Shaping an antibody against Stage V sporulation protein S

How does an antibody grip a surface where acidic and basic side chains crowd around small nonpolar patches? This largely helical site on bacterial Stage V sporulation protein S poses that problem, since charges stripped of water need new partners. All structures and outcomes here are computed predictions, with no experiment behind them.

Target sequence: MEAMKLKVAAASNPKSVAGSIASNTREDKQVEIVVMGPQAVNQAMKAIAIAREYLKGDNVDIVCRPEFMHLELEGEQKSAMKIVIIPDSRAQ

Starting antibody Fv: VH: EVQLVQSGAEVKKPGESLKISCKGSGYTFTHYPIGWVRQMPGKGLEWMGIIYLKNSDTRYSPSFQGQVTISADKSITTAYLQWSSLKASDTAMYYCARNGDIPPQLYAHWGQGTLVTVSS VL: DIVMTQTPLSSPVTLGQPASISCRSSQSLVSNNGVTLLYWLQQRPGQPPRLLIYEVSNRLSGVPDRFSGSGAGTDFTLKISRVEAEDVGVYYCMQNYNGVITFGGGTKVEIK

In silico complex, binder last:
């Protein structure tokens, strides 16, 4: 199983991120989104909602599971969130 | 390179059966649905239906429901459009199409078309 | 089914002059997620259709910038700022709001 990690920032474009979520989901790659801070979380949630629209054309839906994670950046430990994208098999 | 290669032109008589094909290559076949589009001589485009290749579900335009069968053989990466009994009004060009690699790009890849001529 | 109405039926144009093609849908094409599911195809003589523009205004890679799409809700426009000989063909709008795709009737662009 191949996982795709997507770093999403406060300035990220939700439609661009949604395209990445949808294309990787279509190709059976597990998608994990990494965010730090509330604005990045907001952009990721918007992107997930848009990705659901993109995936309707493939007869696929998705749900997500948030998890806490910690990163070490330049010697500092920072709090982050990992959002795991899960194809919704009930819709299949 | 993504390619959709369709079977060759057909000349048939009314009442005959026919199955035309669309072979996908250059990508993982089951990741992308295949749609079928009819174009009658000198006319516009008409969506016929789609097959979702992960589970072989089909969806038809209301105008084509019960008129054709869409199917696939995943082992040879090929989608099919078939008639049990052709009519003269089935004379048309038939295209298969696939979405682009970027999900919002609806039907970015097209087959070359299969001309079906049905005449008595 | 969502009805897509294109005007004009034919658009004869002098080389280098603009062309404008209108497409109207029988209902809004804006999804609950804010995506507008309107597309433009080009079909050159003797060729399969080619996707030009997705989601109203986004050009595919390789589509010249003289092609632009605009519109909202139910009214959409494709413009060619300076028609070239290679732009001869039939243009179709296409929608996929509810998974049942429909096309406009087509607009023939030709050189006069």

Heavy and light chain residues carry H: and L:, numbered sequentially along each chain, while target residues have no prefix. Each mutant is built on and compared with the incumbent, the best design so far.

What follows from H to D at position H:31 and G to Q at H:100? The CDR-H1 histidine touches R26 and E27 and hydrogen-bonds to D28, while the CDR-H3 glycine's backbone bonds to R26. The predicted loss is large, and no reliable pose emerges. Aspartate may repel the target's acids, or glutamine may lack room.

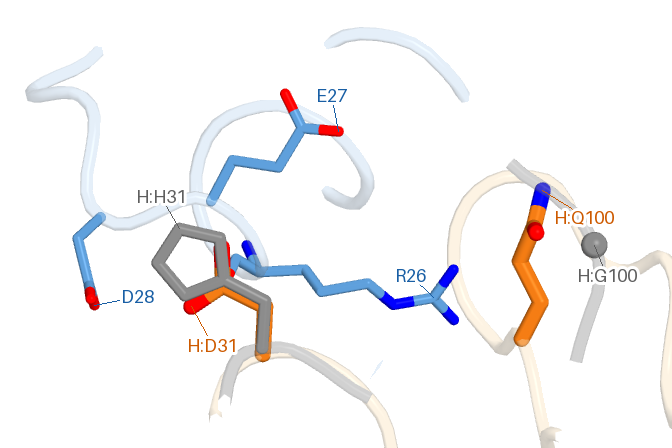
H to D at H:31 and G to Q at H:100 on the incumbent's pose, with old side chains gray, new ones orange, and target R26, E27 and D28 blue. Dashes in these pictures mark polar contacts in a single prediction; the discussion ignores those that don't recur across predictions.

How about H to W at H:31 with P to Y at H:104? The histidine lies along R26, E27 and D28, and the CDR-H3 proline rests on Y54. This mutant ranks far worse and cannot be placed confidently. Either larger ring could crowd the interface.

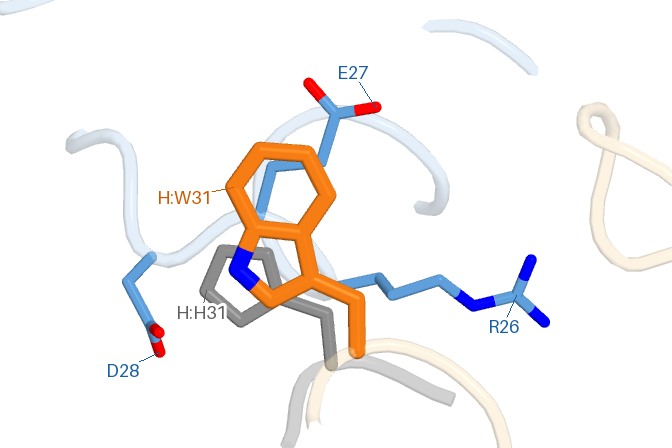
H to W at H:31, beside R26, E27 and D28.

What if P to Y at H:104, against Y54, comes with N to D at H:55, a CDR-H2 position without steady contact? Predicted affinity is much lower, with no settled pose. Suspicion falls on the tyrosine shared with the previous mutant, though it is never tested alone.

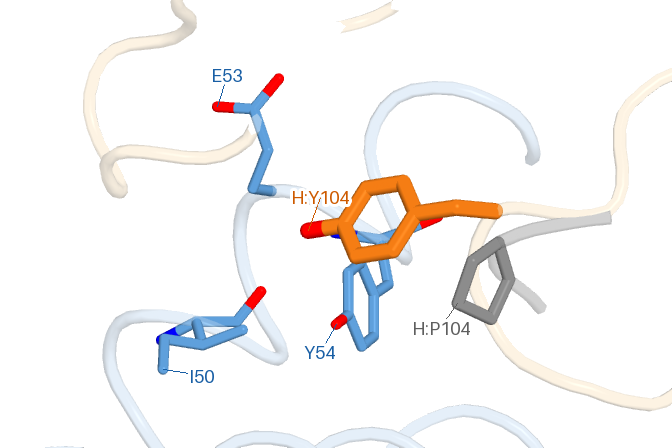
P to Y at H:104, overlaid on the incumbent's pose near I50, E53 and Y54.

What comes of H to N at H:31 and K to E at H:54? Both original residues reach R26 and D28, the CDR-H2 lysine bonding to the former's backbone and forming a salt bridge with the latter. The modelled interaction gets far weaker. The pose is uncertain, but glutamate would plausibly repel D28.

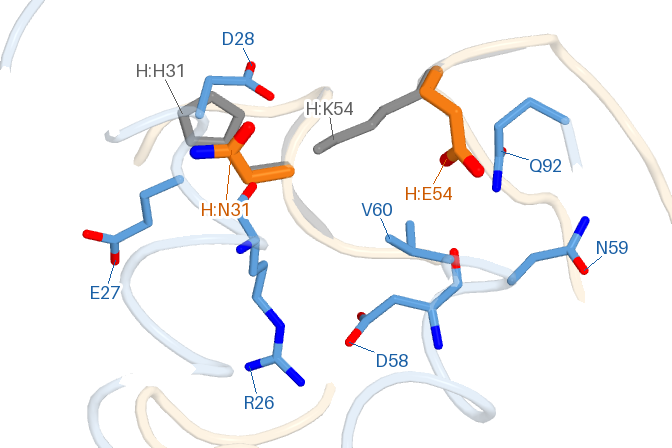
H to N at H:31 and K to E at H:54, overlaid on the incumbent's pose near R26, E27 and D28.

How do Y to H at H:52 and N to L at H:99 fare? The CDR-H2 tyrosine lies against D58 and N59, and the CDR-H3 asparagine grazes R26 and G57. The pair ranks much lower, without a dependable structure. A smaller ring might cover that patch less well.

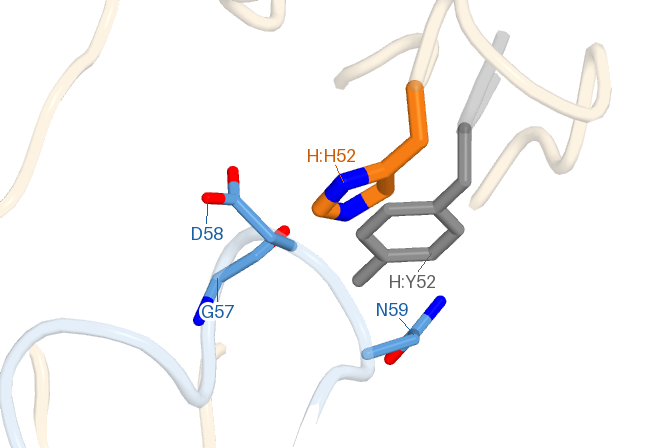
Y to H at H:52, beside G57, D58 and N59.

And K to N at H:54 with S to Y at L:31? The lysine holds R26 and D28, and the CDR-L1 serine hydrogen-bonds to E53. A large predicted loss follows, leaving the placement unresolved. Asparagine cannot form the salt bridge, and tyrosine may be too bulky.

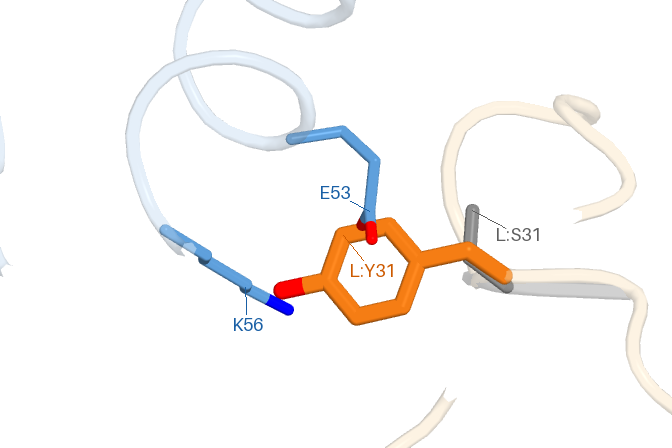
S to Y at L:31, overlaid on the incumbent's pose near E53 and K56.

What do D to E at H:101 and L to F at L:29 do? The CDR-H3 aspartate brushes S23 and R26, and the CDR-L1 leucine makes no lasting contact. This mutant ranks better and becomes the incumbent. Glutamate only grazes R26, and phenylalanine has no steady partner. Elsewhere, H:I102 gains contact with G19 and L:N33 with A49 and I50, while H:H31 leaves R26, so the benefit may come from loops resettling.

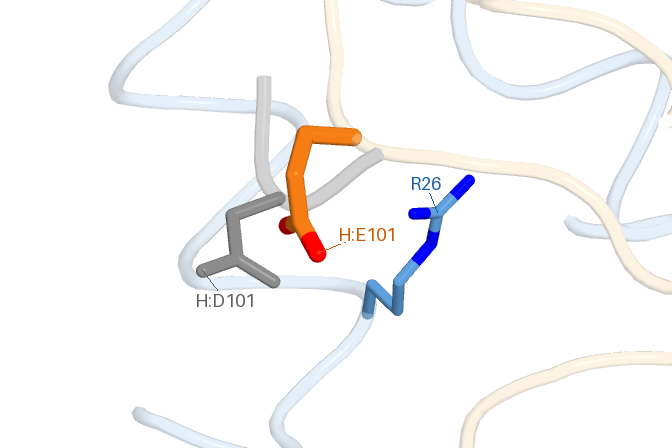
D to E at H:101, beside R26.

Where do H to K at H:31 and V to H at L:35 lead? The histidine now touches E27, and the CDR-L1 valine sits against E53 and Y54. Predicted affinity falls sharply, and no trustworthy pose remains. A polar ring may suit the valine's niche poorly, though the lysine could also be responsible.

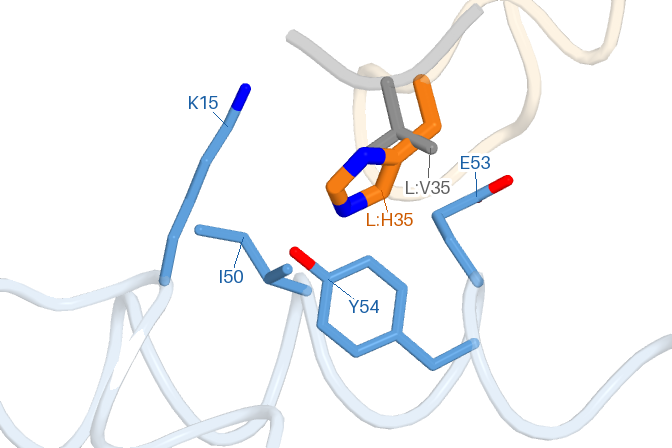
V to H at L:35, overlaid on the incumbent's pose near K15, I50, E53 and Y54.

What about D to N at H:57 and P to N at H:103? The CDR-H2 aspartate skims N59 and Q92, and the CDR-H3 proline meets Y54. The ranking is about level, so the incumbent stays. H:N57 keeps the faint contacts, while H:N103 touches A22 and Y54 and hydrogen-bonds to S23 and R26. H:I102 loses G19, A22 and R26, perhaps cancelling those gains.

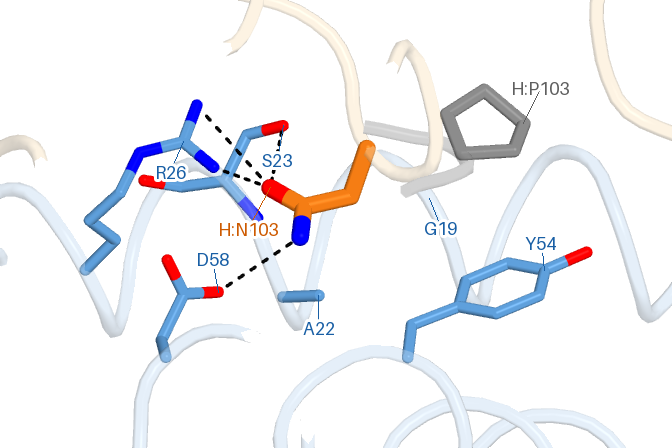
P to N at H:103, among A22, S23, R26 and Y54.

How does H to N at H:31 combine with N to M at L:33? The histidine touches E27, and the CDR-L1 asparagine contacts I50 and bonds to E53 and the A49 backbone. Predicted affinity is essentially unchanged, and neither substitution is kept. H:N31 rests on R26 and L:M33 on K46 and I50, so nonpolar contact may replace the hydrogen bonds. Tolerance of H:N31 also points to H:E54 as the likelier cause of their earlier joint loss.

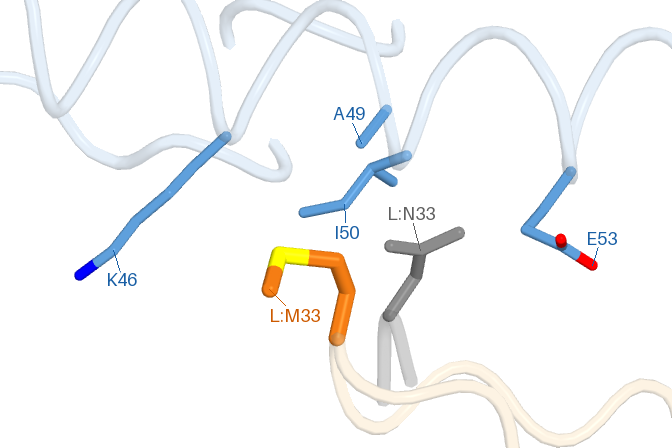
N to M at L:33, beside K46, A49, I50 and E53.

What happens with N to L at H:99 and Y to S at L:97? The asparagine lightly touches G57 and D58, and the CDR-L3 tyrosine grazes K56. There is a predicted gain, and both are carried forward. Leucine skims R26, G57 and D58, while serine has no stable contact. H:P103 gains A22 and S23 and L:S31 gains E53, as H:I102 loses contacts, suggesting an indirect effect. The leucine's earlier loss now looks more attributable to its companion, H:H52.

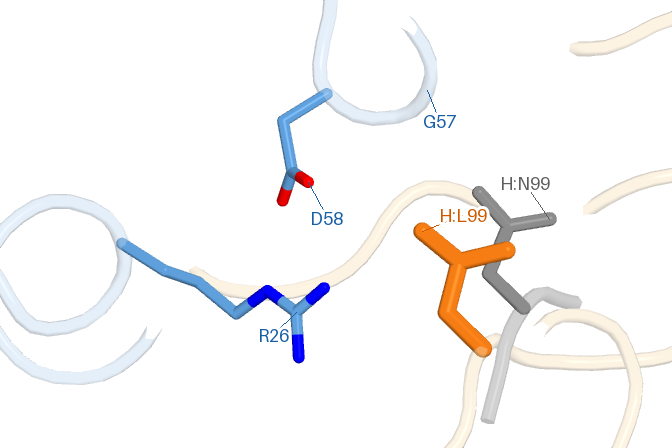
N to L at H:99, beside R26, G57 and D58.

What of K to E at H:54 with S to I at L:31? The lysine still engages R26 and D28, and the serine lies against E53. The mutant ranks far lower and has no clear pose. Charge reversal beside D28 is again a likely cause, although isoleucine may contribute.

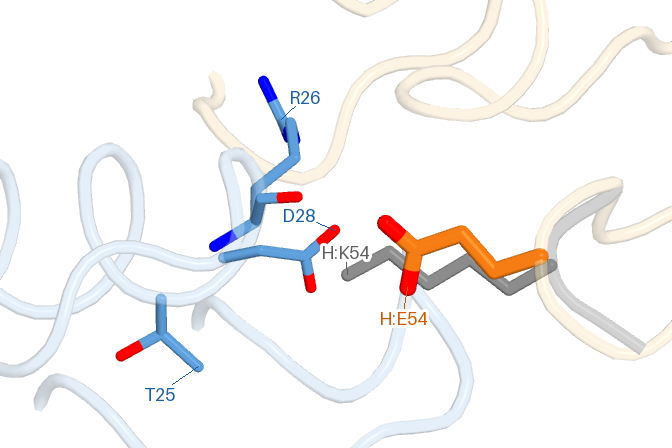
K to E at H:54, overlaid on the incumbent's pose near T25, R26 and D28.

How do K to W at H:54 and V to M at L:35 compare? The lysine bonds to R26 and D28, and the valine nestles against I50, E53 and Y54. The modelled interaction weakens greatly, and its geometry is uncertain. Tryptophan offers D28 no charge, and methionine may overfill the valine's space.

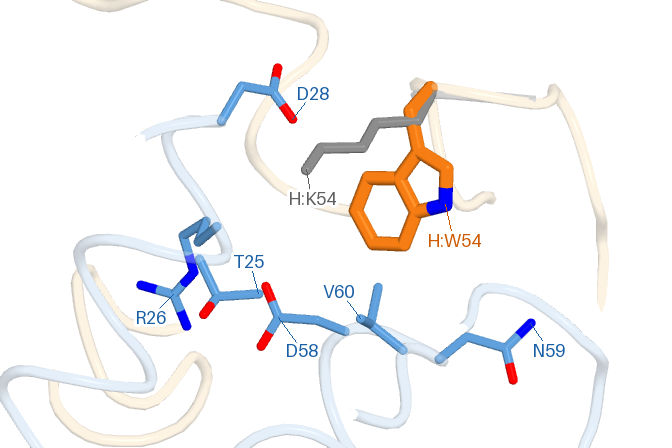
K to W at H:54, overlaid on the incumbent's pose near R26, D28, D58 and N59.

What results from Y to H at H:52 and K to H at H:54? The tyrosine covers D58 and N59, while the lysine pairs with R26 and D28. Predicted affinity is far lower. H:H52 retains the tyrosine's partners, but H:H54 merely brushes D58 and N59. Shorter and mostly uncharged, histidine probably cannot replace the lysine's bonds.

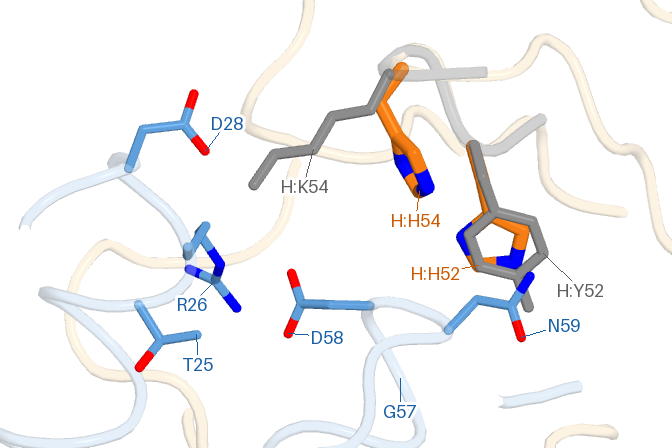
Y to H at H:52 and K to H at H:54, near R26, D28, D58 and N59.

And D to K at H:57 with V to S at L:30? The aspartate just reaches N59, and the CDR-L1 valine has no regular partner. This mutant ranks higher and becomes the incumbent. Contacts at both positions are unchanged and do not explain the result, though a more positive loop may suit the acids D28 and D58.

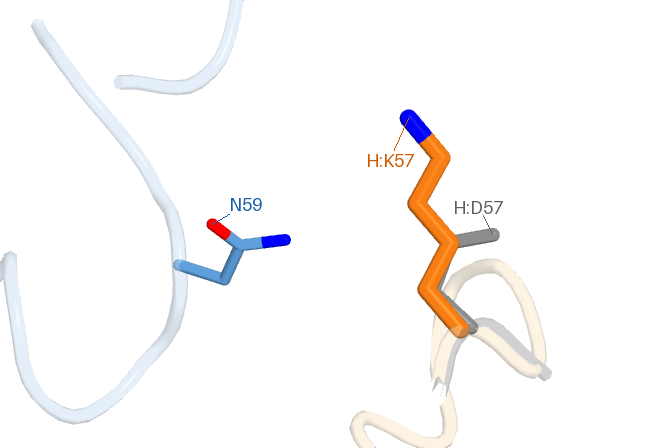
D to K at H:57, beside N59.

Which design is best overall? It is this last incumbent, which ranks far better than the start, with moderate confidence in its predicted interface. It carries D to K at H:57, N to L at H:99, D to E at H:101, L to F at L:29, V to S at L:30 and Y to S at L:97.

Final sequence: VH: EVQLVQSGAEVKKPGESLKISCKGSGYTFTHYPIGWVRQMPGKGLEWMGIIYLKNSKTRYSPSFQGQVTISADKSITTAYLQWSSLKASDTAMYYCARLGEIPPQLYAHWGQGTLVTVSS VL: DIVMTQTPLSSPVTLGQPASISCRSSQSFSSNNGVTLLYWLQQRPGQPPRLLIYEVSNRLSGVPDRFSGSGAGTDFTLKISRVEAEDVGVYYCMQNSNGVITFGGGTKVEIK

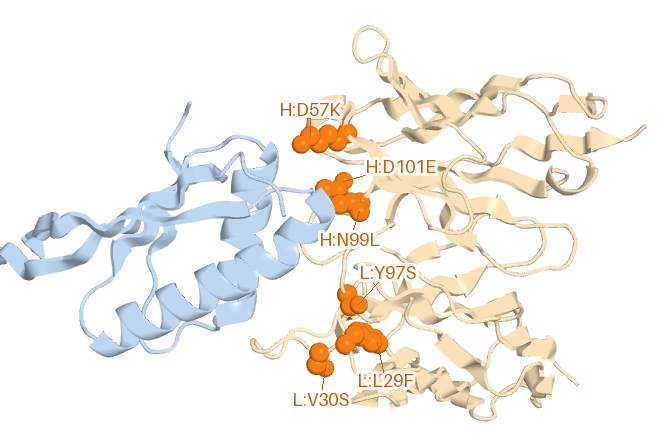
The final complex, with the target pale blue, the binder pale orange and substituted side chains as orange spheres.

What does this target want from a binder? The predictions favor lysine at H:54 to engage D28 and the R26 backbone, hydrogen-bonding rings at H:31 and H:32 along R26 and E27, glycine at H:100 against R26, and tyrosine at H:52 over D58 and N59. Compact nonpolar residues, H:P103, H:P104 and L:V35, gather around Y54. In the final model, L:N33 bonds to A49 and E53, while L:E55 and the L:G34 backbone hold K15. Asparagine at H:31 or H:103 and methionine at L:33 appear tolerable.

The predicted gains all come from positions with little or no direct contact. The patterns to avoid are replacing H:K54 or H:Y52, placing acids beside E27 and D28, and enlarging H:G100, H:P104, L:S31 or L:V35. Because the substitutions come in pairs, each single-position preference remains an inference.